# Antibody mutations against a Pseudomonas C-type lysozyme inhibitor

The target was a C-type lysozyme inhibitor domain-containing protein from Pseudomonas sp. PA15(2017).

Target sequence: MPAAALVAACMIQVGCGSAPEERFELPGAGPTEIEKSTYQCEGGTTVAVTYANRGDTSVTLLTPPDEKEVLLVRVIAASGAKYVGDRYEWWTKGDSASYTKYADEEISLQCVETK

Starting antibody Fv, numbered sequentially along each chain: VH: QVQLPESGPRLVKPSETLSLTCSVSGEFSRVSFSKWTWIRQHPGKGLEWIGNIYFSGIPQYSPSLKTRLTISIDTSKNQFYLRLNSATAADTAVYYCARKSNAPGDEGIEGIALDVWGQGTTVTVSS VL: DIVMTQSPLSLPVTPGEPASISCRSSQSLSDRNGNSDLDWYLQKPGQSPQLLIYLESFRLSGVPDRFSGSGSGTYFTLKISRVEAEDVGVYYCMQDLHSPYTFGQGTKVEIK

Predicted starting complex, target first:
């Protein structure tokens, strides 16, 4: 009865105020685990990365040098953790990482996690 | 195949700088995740990581040695270097250079490990 | 710093028999990929160390299959199913997760 009443109330109020703001959540069981890290990269560049994991879902928010934050999604790799999105690839193995930007001229940086 | 002979003085006086060269034969190029590494082994003791350097020149140092330690690379000479200032008797050891790189396994799975080692050079710090 | 503790420190063996070496870390060695960043090295008498096992359980190409690695979290084991005379030397575990990268004290394997 309570569940049916709740659904019926929503349907009766067609055209009522604004709908709840839609939010995107990572699929998976349990909470989303967040880890932030900073890397020293070649050329004196610093790259900030936020890792988000929920169950089997893994993504990262990467801030490229002097650019806006981008979302990268984990993909299958021969080893380590590889994330891709837009024109960027972020690949980690232990505290080592590789940043790649695919553009007219490919940019690739060797990086190490700072402590 | 890659070979990593170490060279440099075998005897160093206290307070002087310990300087070693690793000459790389074979592949020496910019490879993702590859790091050129110094390891030492004190008499009758185990192994101690000293530091790494990427082909691009980014080093990592053991915190216990960082204030005295410089690792550098010369890509035109296929060499990387260890410099340890203010040497003491505690720096007496066998020094190895090594490559930390993707190691292929039986199942084609790669992982970062010290897959190639030099033969080692003994350095004694004494008066 | 992650402390690596090996046991036993001395392991006399009879050729043809199994051997087992343990390694314990002061912190979990699980990386972001869910792998254990734990390597095993062998230093034969008078030689430089050589890689045997990486990522806890993967053999370097060319390493005999009598060597196997297992474990997770903070406890790891190297097993030799049938020890051969050429297997004598000092075995080291090493964590490769966080700088400074650290080795165990070594386990000396020798023929009885």
């Amino acid at each position: 009865m309570p569940a049916a009443a709740l659904v019926a109330a929503c349907m009766i109020q067609v055209g009522c105020g604004s709908a709840p703001e839609e939010r995107f959540e990572l699929p998976g069981a349990g909470p989303t685990e967040i880890e932030k890290s900073t890397y020293q990269c070649e050329g004196g560049t610093t790259v900030a990365v936020t890792y988000a994991n929920r169950g089997d879902t893994s993504v990262t928010l990467l801030t490229p040098p002097d650019e806006k934050e981008v979302l990268l999604v984990r993909v299958i790799a021969a080893s380590g953790a590889k994330y891709v999105g837009d024109r960027y690839e972020w690949w980690t193995k232990g505290d080592s990482a590789s940043y790649t930007k695919y553009a007219d001229e490919e940019i690739s940086l060797q990086c190490v996690e700072t402590k | 195949q890659v070979q990593l002979p170490e060279s440099g003085p075998r005897l160093v006086k206290p307070s002087e700088t310990l300087s070693l060269t690793c000459s790389v034969s074979g592949e020496f190029s910019r490879v993702s995740f590859s790091k050129w590494t110094w390891i030492r082994q004190h008499p009758g003791k185990g192994l101690e990581w000293i530091g790494n350097i990427y082909f691009s020149g980014i080093p990592q140092y053991s915190p216990s040695l960082k204030t005295r330690l410089t690792i550098s690379i010369d890509t035109s000479k296929n060499q990387f270097y260890l410099r340890l200032n203010s040497a003491t008797a505690a720096d007496t050891a066998v020094y190895y250079c090594a490559r930390k790189s993707n190691a292929p396994g039986d199942e084609g799975i790669e992982g970062i490990a010290l897959d190639v080692w030099g033969q080692g050079t003994t350095v004694t710090v004494s008066s | 710093d992650i402390v690596m503790t090996q046991s036993p420190l001395s392991l006399p063996v009879t050729p043809g028999e199994p051997a087992s070496i343990s390694c314990r870390s002061s912190q979990s060695l699980s990386d972001r990929n869910g792998n254990s960043d734990l390597d095993w090295y062998l230093q034969k008498p008078g030689q430089s160390p050589q890689l045997l096992i990486y990522l806890e359980s993967f053999r370097l190409s060319g390493v005999p299959d009598r060597f196997s690695g297992s474990g997770s979290g903070t406890y790891f084991t190297l097993k030799i199913s049938r020890v051969e005379a050429e297997d004598v030397g000092v075995y080291y575990c090493m964590q490769d997760l966080h700088s400074p990268y650290t080795f165990g004290q070594g386990t000396k394997v020798e023929i009885k």

All structures and outcomes here were computed, and none was measured in an experiment.

## 1. Heavy-chain F33→R and K35→T

With heavy-chain F33→R and K35→T, the antibody was predicted to bind far more weakly than its parent, the starting design. In CDR-H1, F33 had rested against the target's W91, T92, K93 and S96 through S98, while K35 paired with target D95 and hydrogen-bonded to S96. The variant could not be placed reliably. Arginine's charge near target K93 may have been unfavorable, but the two mutations could not be separated.

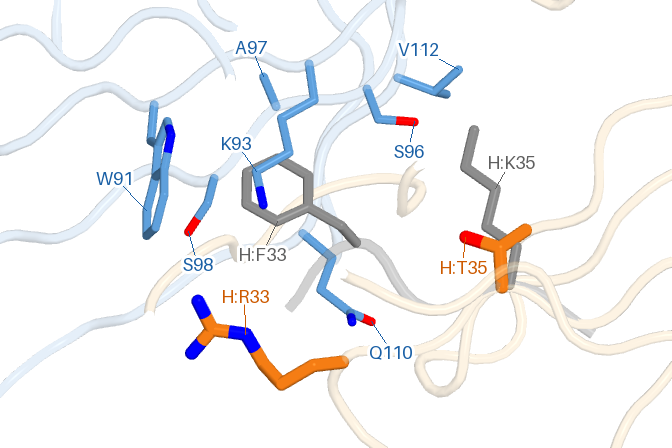
Heavy-chain F33→R and K35→T, overlaid on the parent's pose near target W91, K93 and S96, with old side chains gray, new ones orange and target residues blue. In every panel, a dashed line is a polar contact in that particular model; the discussion ignores those that don't recur across predictions.

## 2. Heavy-chain I58→Y and light-chain L97→P

Heavy-chain I58→Y with light-chain L97→P gave much weaker predicted binding and an uncertain pose. I58, in CDR-H2, had lain against target C41 and E42; L97, in CDR-L3, had only grazed target D95. Tyrosine may have been too bulky, or proline may have distorted its loop.

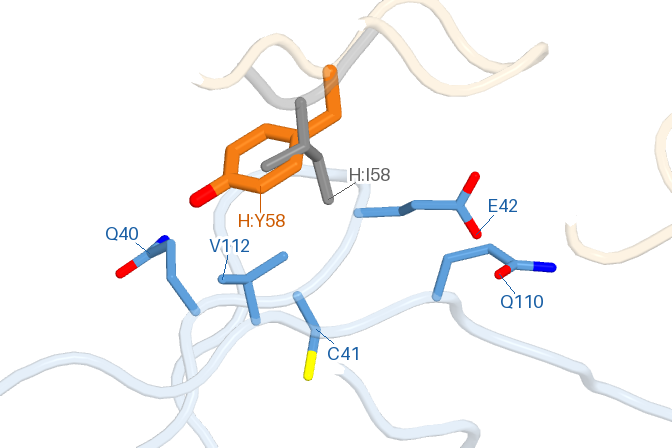
Heavy-chain I58→Y beside target C41, E42 and V112.

## 3. Heavy-chain R30→Y and light-chain Y101→N

The design carrying heavy-chain R30→Y and light-chain Y101→N was expected to bind far more weakly. R30, in CDR-H1, had formed a salt bridge with target E42 and a hydrogen bond to the S108 backbone. Y101, in CDR-L3, had covered and hydrogen-bonded to target D95. No dependable pose emerged, and losing either the charge or the ring's reach could have been responsible.

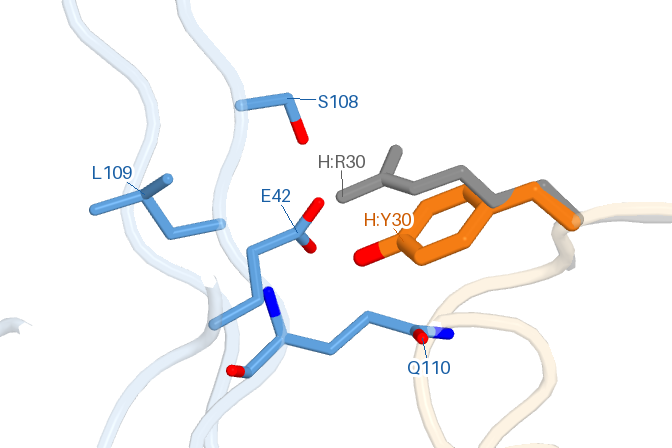
Heavy-chain R30→Y, overlaid on the parent's pose near target E42, S108 and Q110.

## 4. Heavy-chain S56→T

Heavy-chain S56→T alone was predicted to weaken binding sharply. This CDR-H2 serine had sat against target E42 and hydrogen-bonded to Q110 through both backbone and side chain. Threonine kept the hydroxyl, yet the complex became uncertain, suggesting little room for an extra methyl group.

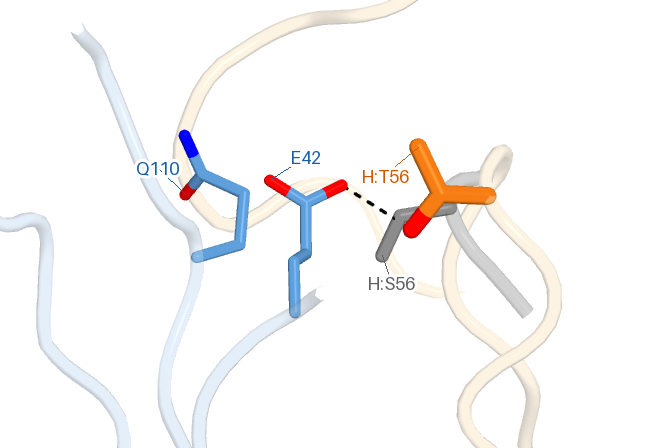
Heavy-chain S56→T beside target E42 and Q110.

## 5. Heavy-chain I109→R

After heavy-chain I109→R, the antibody was modelled as binding much more weakly, with no reliable pose. The CDR-H3 isoleucine had merely brushed target A78, so lost contacts did not explain the result. A long, charged side chain may have unsettled the loop.

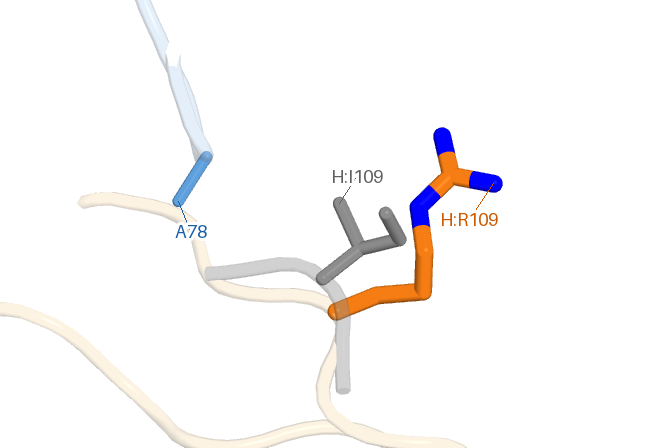
Heavy-chain I109→R, overlaid on the parent's pose near target A78.

## 6. Heavy-chain V31→I and F55→G

Together, heavy-chain V31→I and F55→G were predicted to make binding far weaker. V31, in CDR-H1, had hydrogen-bonded through its backbone to target Q110, which F55 in CDR-H2 touched lightly. Isoleucine could in principle keep that bond, but the pose became doubtful. Crowding or a more flexible CDR-H2 were possible causes.

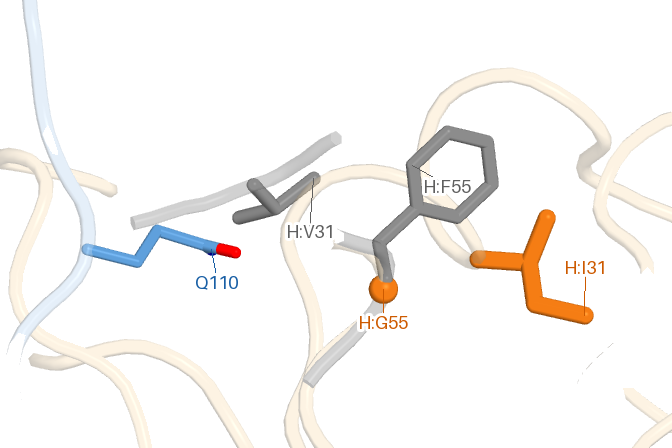
Heavy-chain V31→I and F55→G, overlaid on the parent's pose near target Q110.

## 7. Heavy-chain F33→G

Heavy-chain F33→G left the antibody predicted to bind far more weakly. Glycine removed the side chain that had covered the target strands around W91 and A97, and no convincing pose remained. This isolated mutation suggested that the patch needed nonpolar bulk.

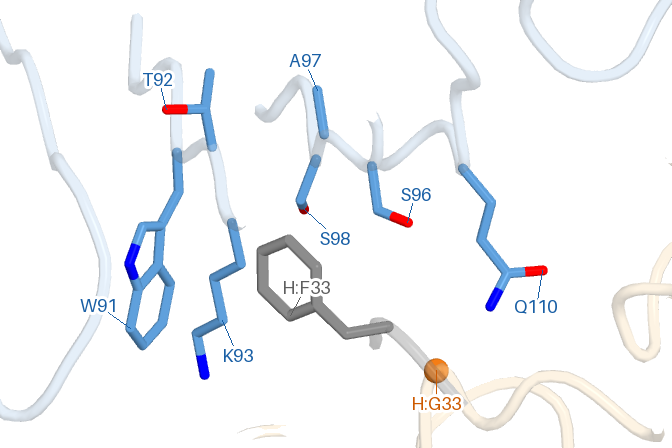
Heavy-chain F33→G, overlaid on the parent's pose near target W91, K93 and A97.

## 8. Heavy-chain F55→G and E110→D

Pairing heavy-chain F55→G with E110→D also gave much weaker predicted binding and an unresolved pose. E110, in CDR-H3, had bonded to target S79 through its backbone, which aspartate shares. The contacts offered no clear explanation, although F55→G was common to this design and design 6.

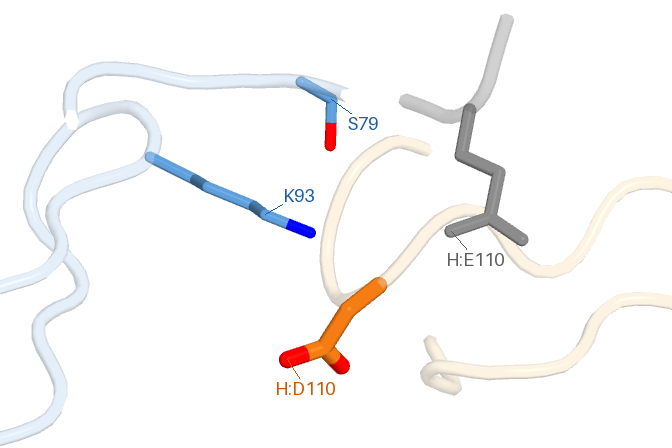
Heavy-chain E110→D, overlaid on the parent's pose near target S79 and K93.

## 9. Light-chain D31→E

With light-chain D31→E, the antibody was predicted to bind more tightly. The CDR-L1 aspartate had made no lasting target contact, whereas glutamate hydrogen-bonded to the backbone of target G94. One extra methylene probably brought the same charged group within reach. This design became the parent.

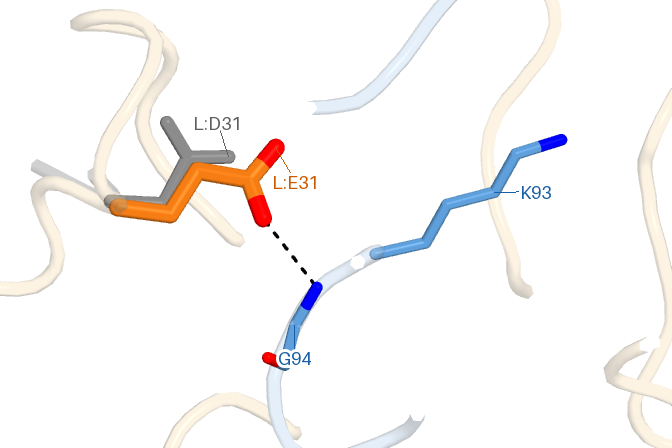
Light-chain D31→E beside target K93 and G94.

## 10. Heavy-chain S56→A and E110→G

Heavy-chain S56→A and E110→G produced a design expected to bind far more weakly. Alanine still lay against target E42 but lost the hydrogen bond that serine made to it in this parent. G110 lost the backbone bond to target S79 and only skimmed K93. New contacts from light-chain E31 to target K93 and light-chain S99 to target D95 apparently did not compensate. With design 4, this hinted that heavy-chain position 56 needed both small size and a hydroxyl, though E110→G could also have been responsible.

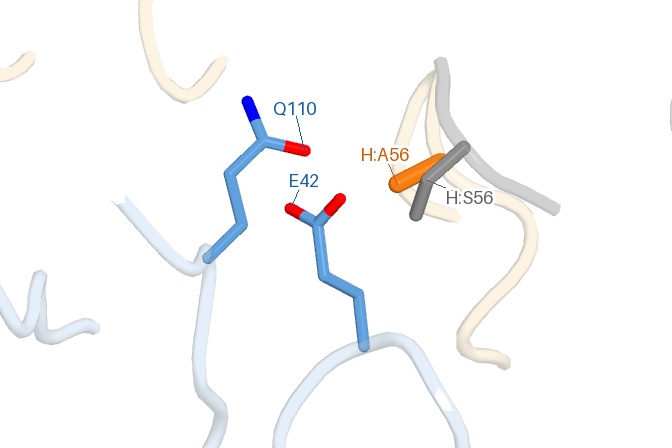
Heavy-chain S56→A beside target E42 and Q110.

## 11. Heavy-chain F33→L and Y54→F

Heavy-chain F33→L with Y54→F was predicted to bind more tightly than the parent. Leucine kept the packing against target W91 and S96 through S98, giving up contact with K93 and a backbone bond to Q110. Neighboring heavy-chain S32 took up a Q110 bond and settled against W91. In CDR-H2, F54 lost tyrosine's hydrogen bond to the target C111 backbone but lay against V112 as well as Q110.

The heavy-chain K35 salt bridge to target D95 and the heavy-chain N102 bond to target K93 disappeared. Better nonpolar fit may have outweighed these losses, although neither mutation could be credited alone. Both were carried forward.

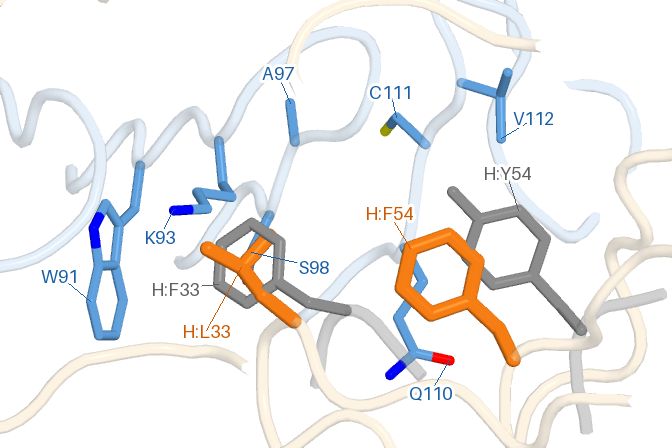
Heavy-chain F33→L and Y54→F beside target W91, A97, Q110 and V112.

## 12. Heavy-chain F55→E and light-chain R32→Y

Predicted binding became much weaker with heavy-chain F55→E and light-chain R32→Y. E55, like phenylalanine, scarcely met target Q110. In CDR-L1, Y32 still lay against target Y51, but a hydrogen bond replaced the salt bridge to target E35, and the backbone bond to R74 vanished. Other contacts with target Q110, S79 and G80 were lost too. Removing the charge pair plausibly mattered, though F55 may also have supported its own loop.

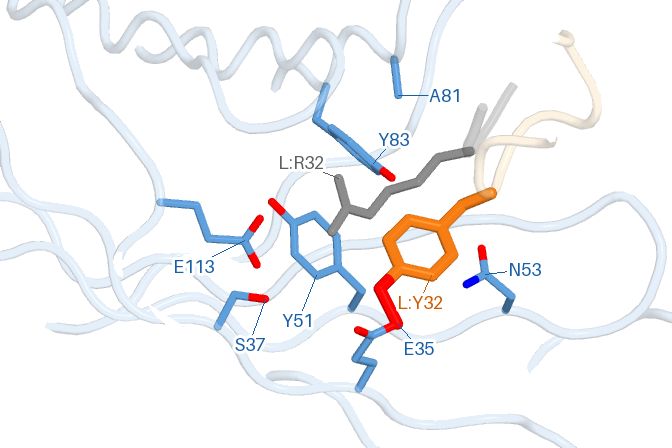
Light-chain R32→Y beside target E35 and Y51.

## 13. Heavy-chain F54→N and light-chain L55→Y

The combination of heavy-chain F54→N and light-chain L55→Y was predicted to bind far more weakly and had no trustworthy pose. Asparagine removed the ring lying against target Q110 and V112. Tyrosine may have crowded target A78 and S79, where the CDR-L2 leucine had nestled. Either change could have accounted for the drop.

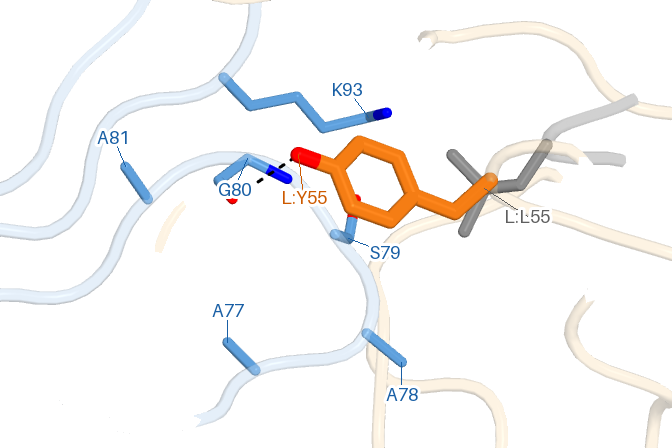
Light-chain L55→Y beside target A78, S79 and G80.

## 14. Heavy-chain I112→V and light-chain E31→P

Heavy-chain I112→V and light-chain E31→P led to far weaker modelled binding, again with an uncertain pose. I112, in CDR-H3, had fitted against target S79, W91 and K93, a space valine might underfill. Proline removed the carboxylate that had reached target G94 and may have bent CDR-L1.

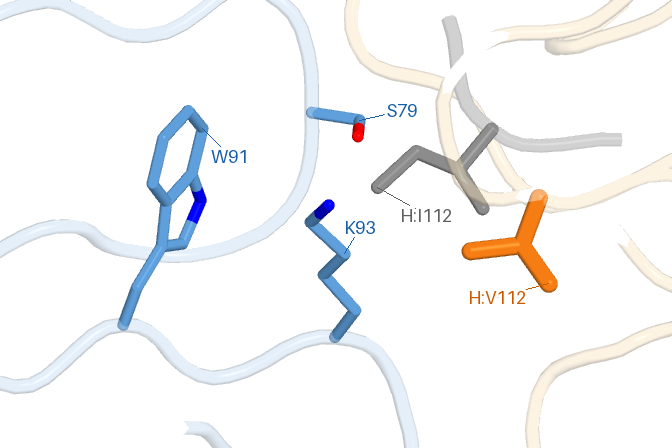
Heavy-chain I112→V beside target S79, W91 and K93.

## 15. Heavy-chain S34→Q and K35→M

The antibody with heavy-chain S34→Q and K35→M was predicted to bind more tightly. Position 34 remained in faint contact with target Q110, and methionine only brushed target S96, where lysine had hydrogen-bonded. Heavy-chain Q60 moved its hydrogen bond from target D95 to S96, and heavy-chain I58 gained contact with target V112. Light-chain D96 and L97 lost their links to target K93 and D95, respectively.

These shifts did not clearly explain the gain. Lysine had already lost its salt bridge, so a neutral replacement of similar length may have been easier to bury. Both mutations entered the parent.

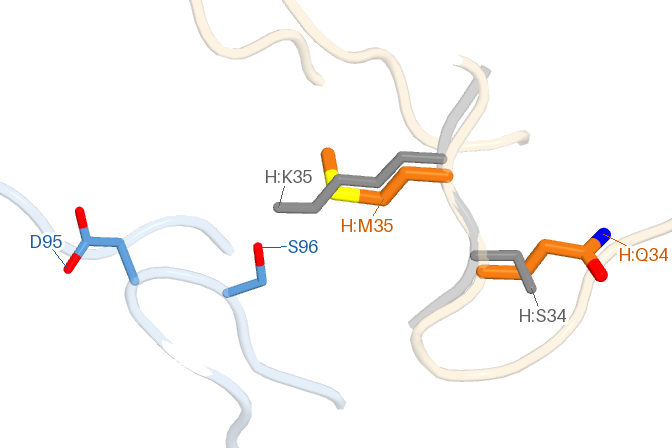
Heavy-chain S34→Q and K35→M, shown with target D95 and S96.

## 16. Heavy-chain I109→L

Heavy-chain I109→L was predicted to leave binding essentially unchanged, and the parent was retained. Leucine lost the marginal contact with target A78. Read alongside design 5, this suggested that the position accepted a similar nonpolar residue while contributing little directly.

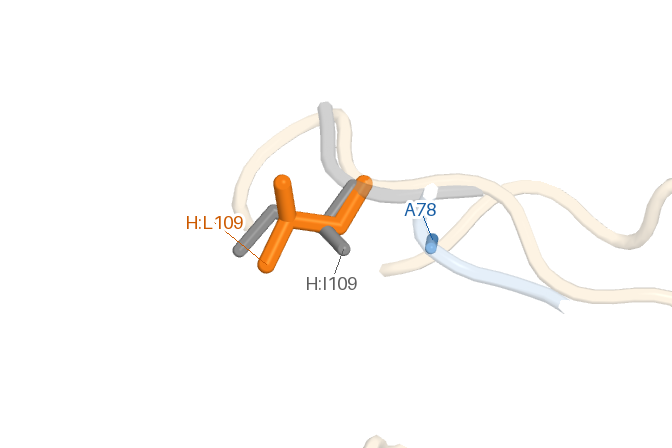
Heavy-chain I109→L near target A78.

## What the predictions favored

Design 15 was the best overall, with a confidently modelled interface and much tighter predicted binding than the start. It carried heavy-chain F33→L, S34→Q, K35→M and Y54→F, plus light-chain D31→E.

Its sequence: VH: QVQLPESGPRLVKPSETLSLTCSVSGEFSRVSLQMWTWIRQHPGKGLEWIGNIFFSGIPQYSPSLKTRLTISIDTSKNQFYLRLNSATAADTAVYYCARKSNAPGDEGIEGIALDVWGQGTTVTVSS VL: DIVMTQSPLSLPVTPGEPASISCRSSQSLSERNGNSDLDWYLQKPGQSPQLLIYLESFRLSGVPDRFSGSGSGTYFTLKISRVEAEDVGVYYCMQDLHSPYTFGQGTKVEIK

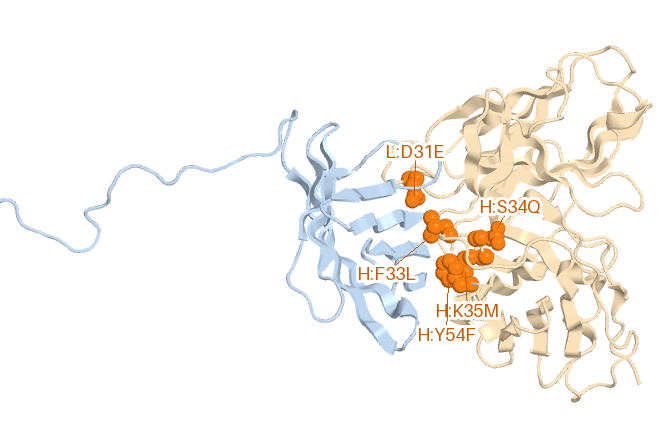
The whole final complex, with the target pale blue, the antibody pale orange and side chains that differ from the start as orange spheres.

On the heavy chain, the predictions favored leucine at 33 against the target's W91 and S96 through S98, and phenylalanine at 54 against Q110 and V112. Heavy-chain I58 lay against target C41, E42 and V112, and heavy-chain I112 against target S79, W91 and K93. Target Q110 was held by the backbone of heavy-chain V31 and S32 and by the small, polar S56.

Complementary charges accompanied this packing: heavy-chain R30 met target E42, while light-chain R32 and D37 met target E35 and K93. Light-chain position 31 favored glutamate, long enough to reach target G94, and light-chain N33, N35 and L55 held the target's A77 to G80 loop.

The clearest mutations to avoid were heavy-chain F33→G, S56→T and I109→R, each predicted to weaken binding greatly on its own. Paired mutations gave less certain grounds for preserving heavy-chain F55, E110 and the two arginines, and for keeping proline out of the light-chain loops.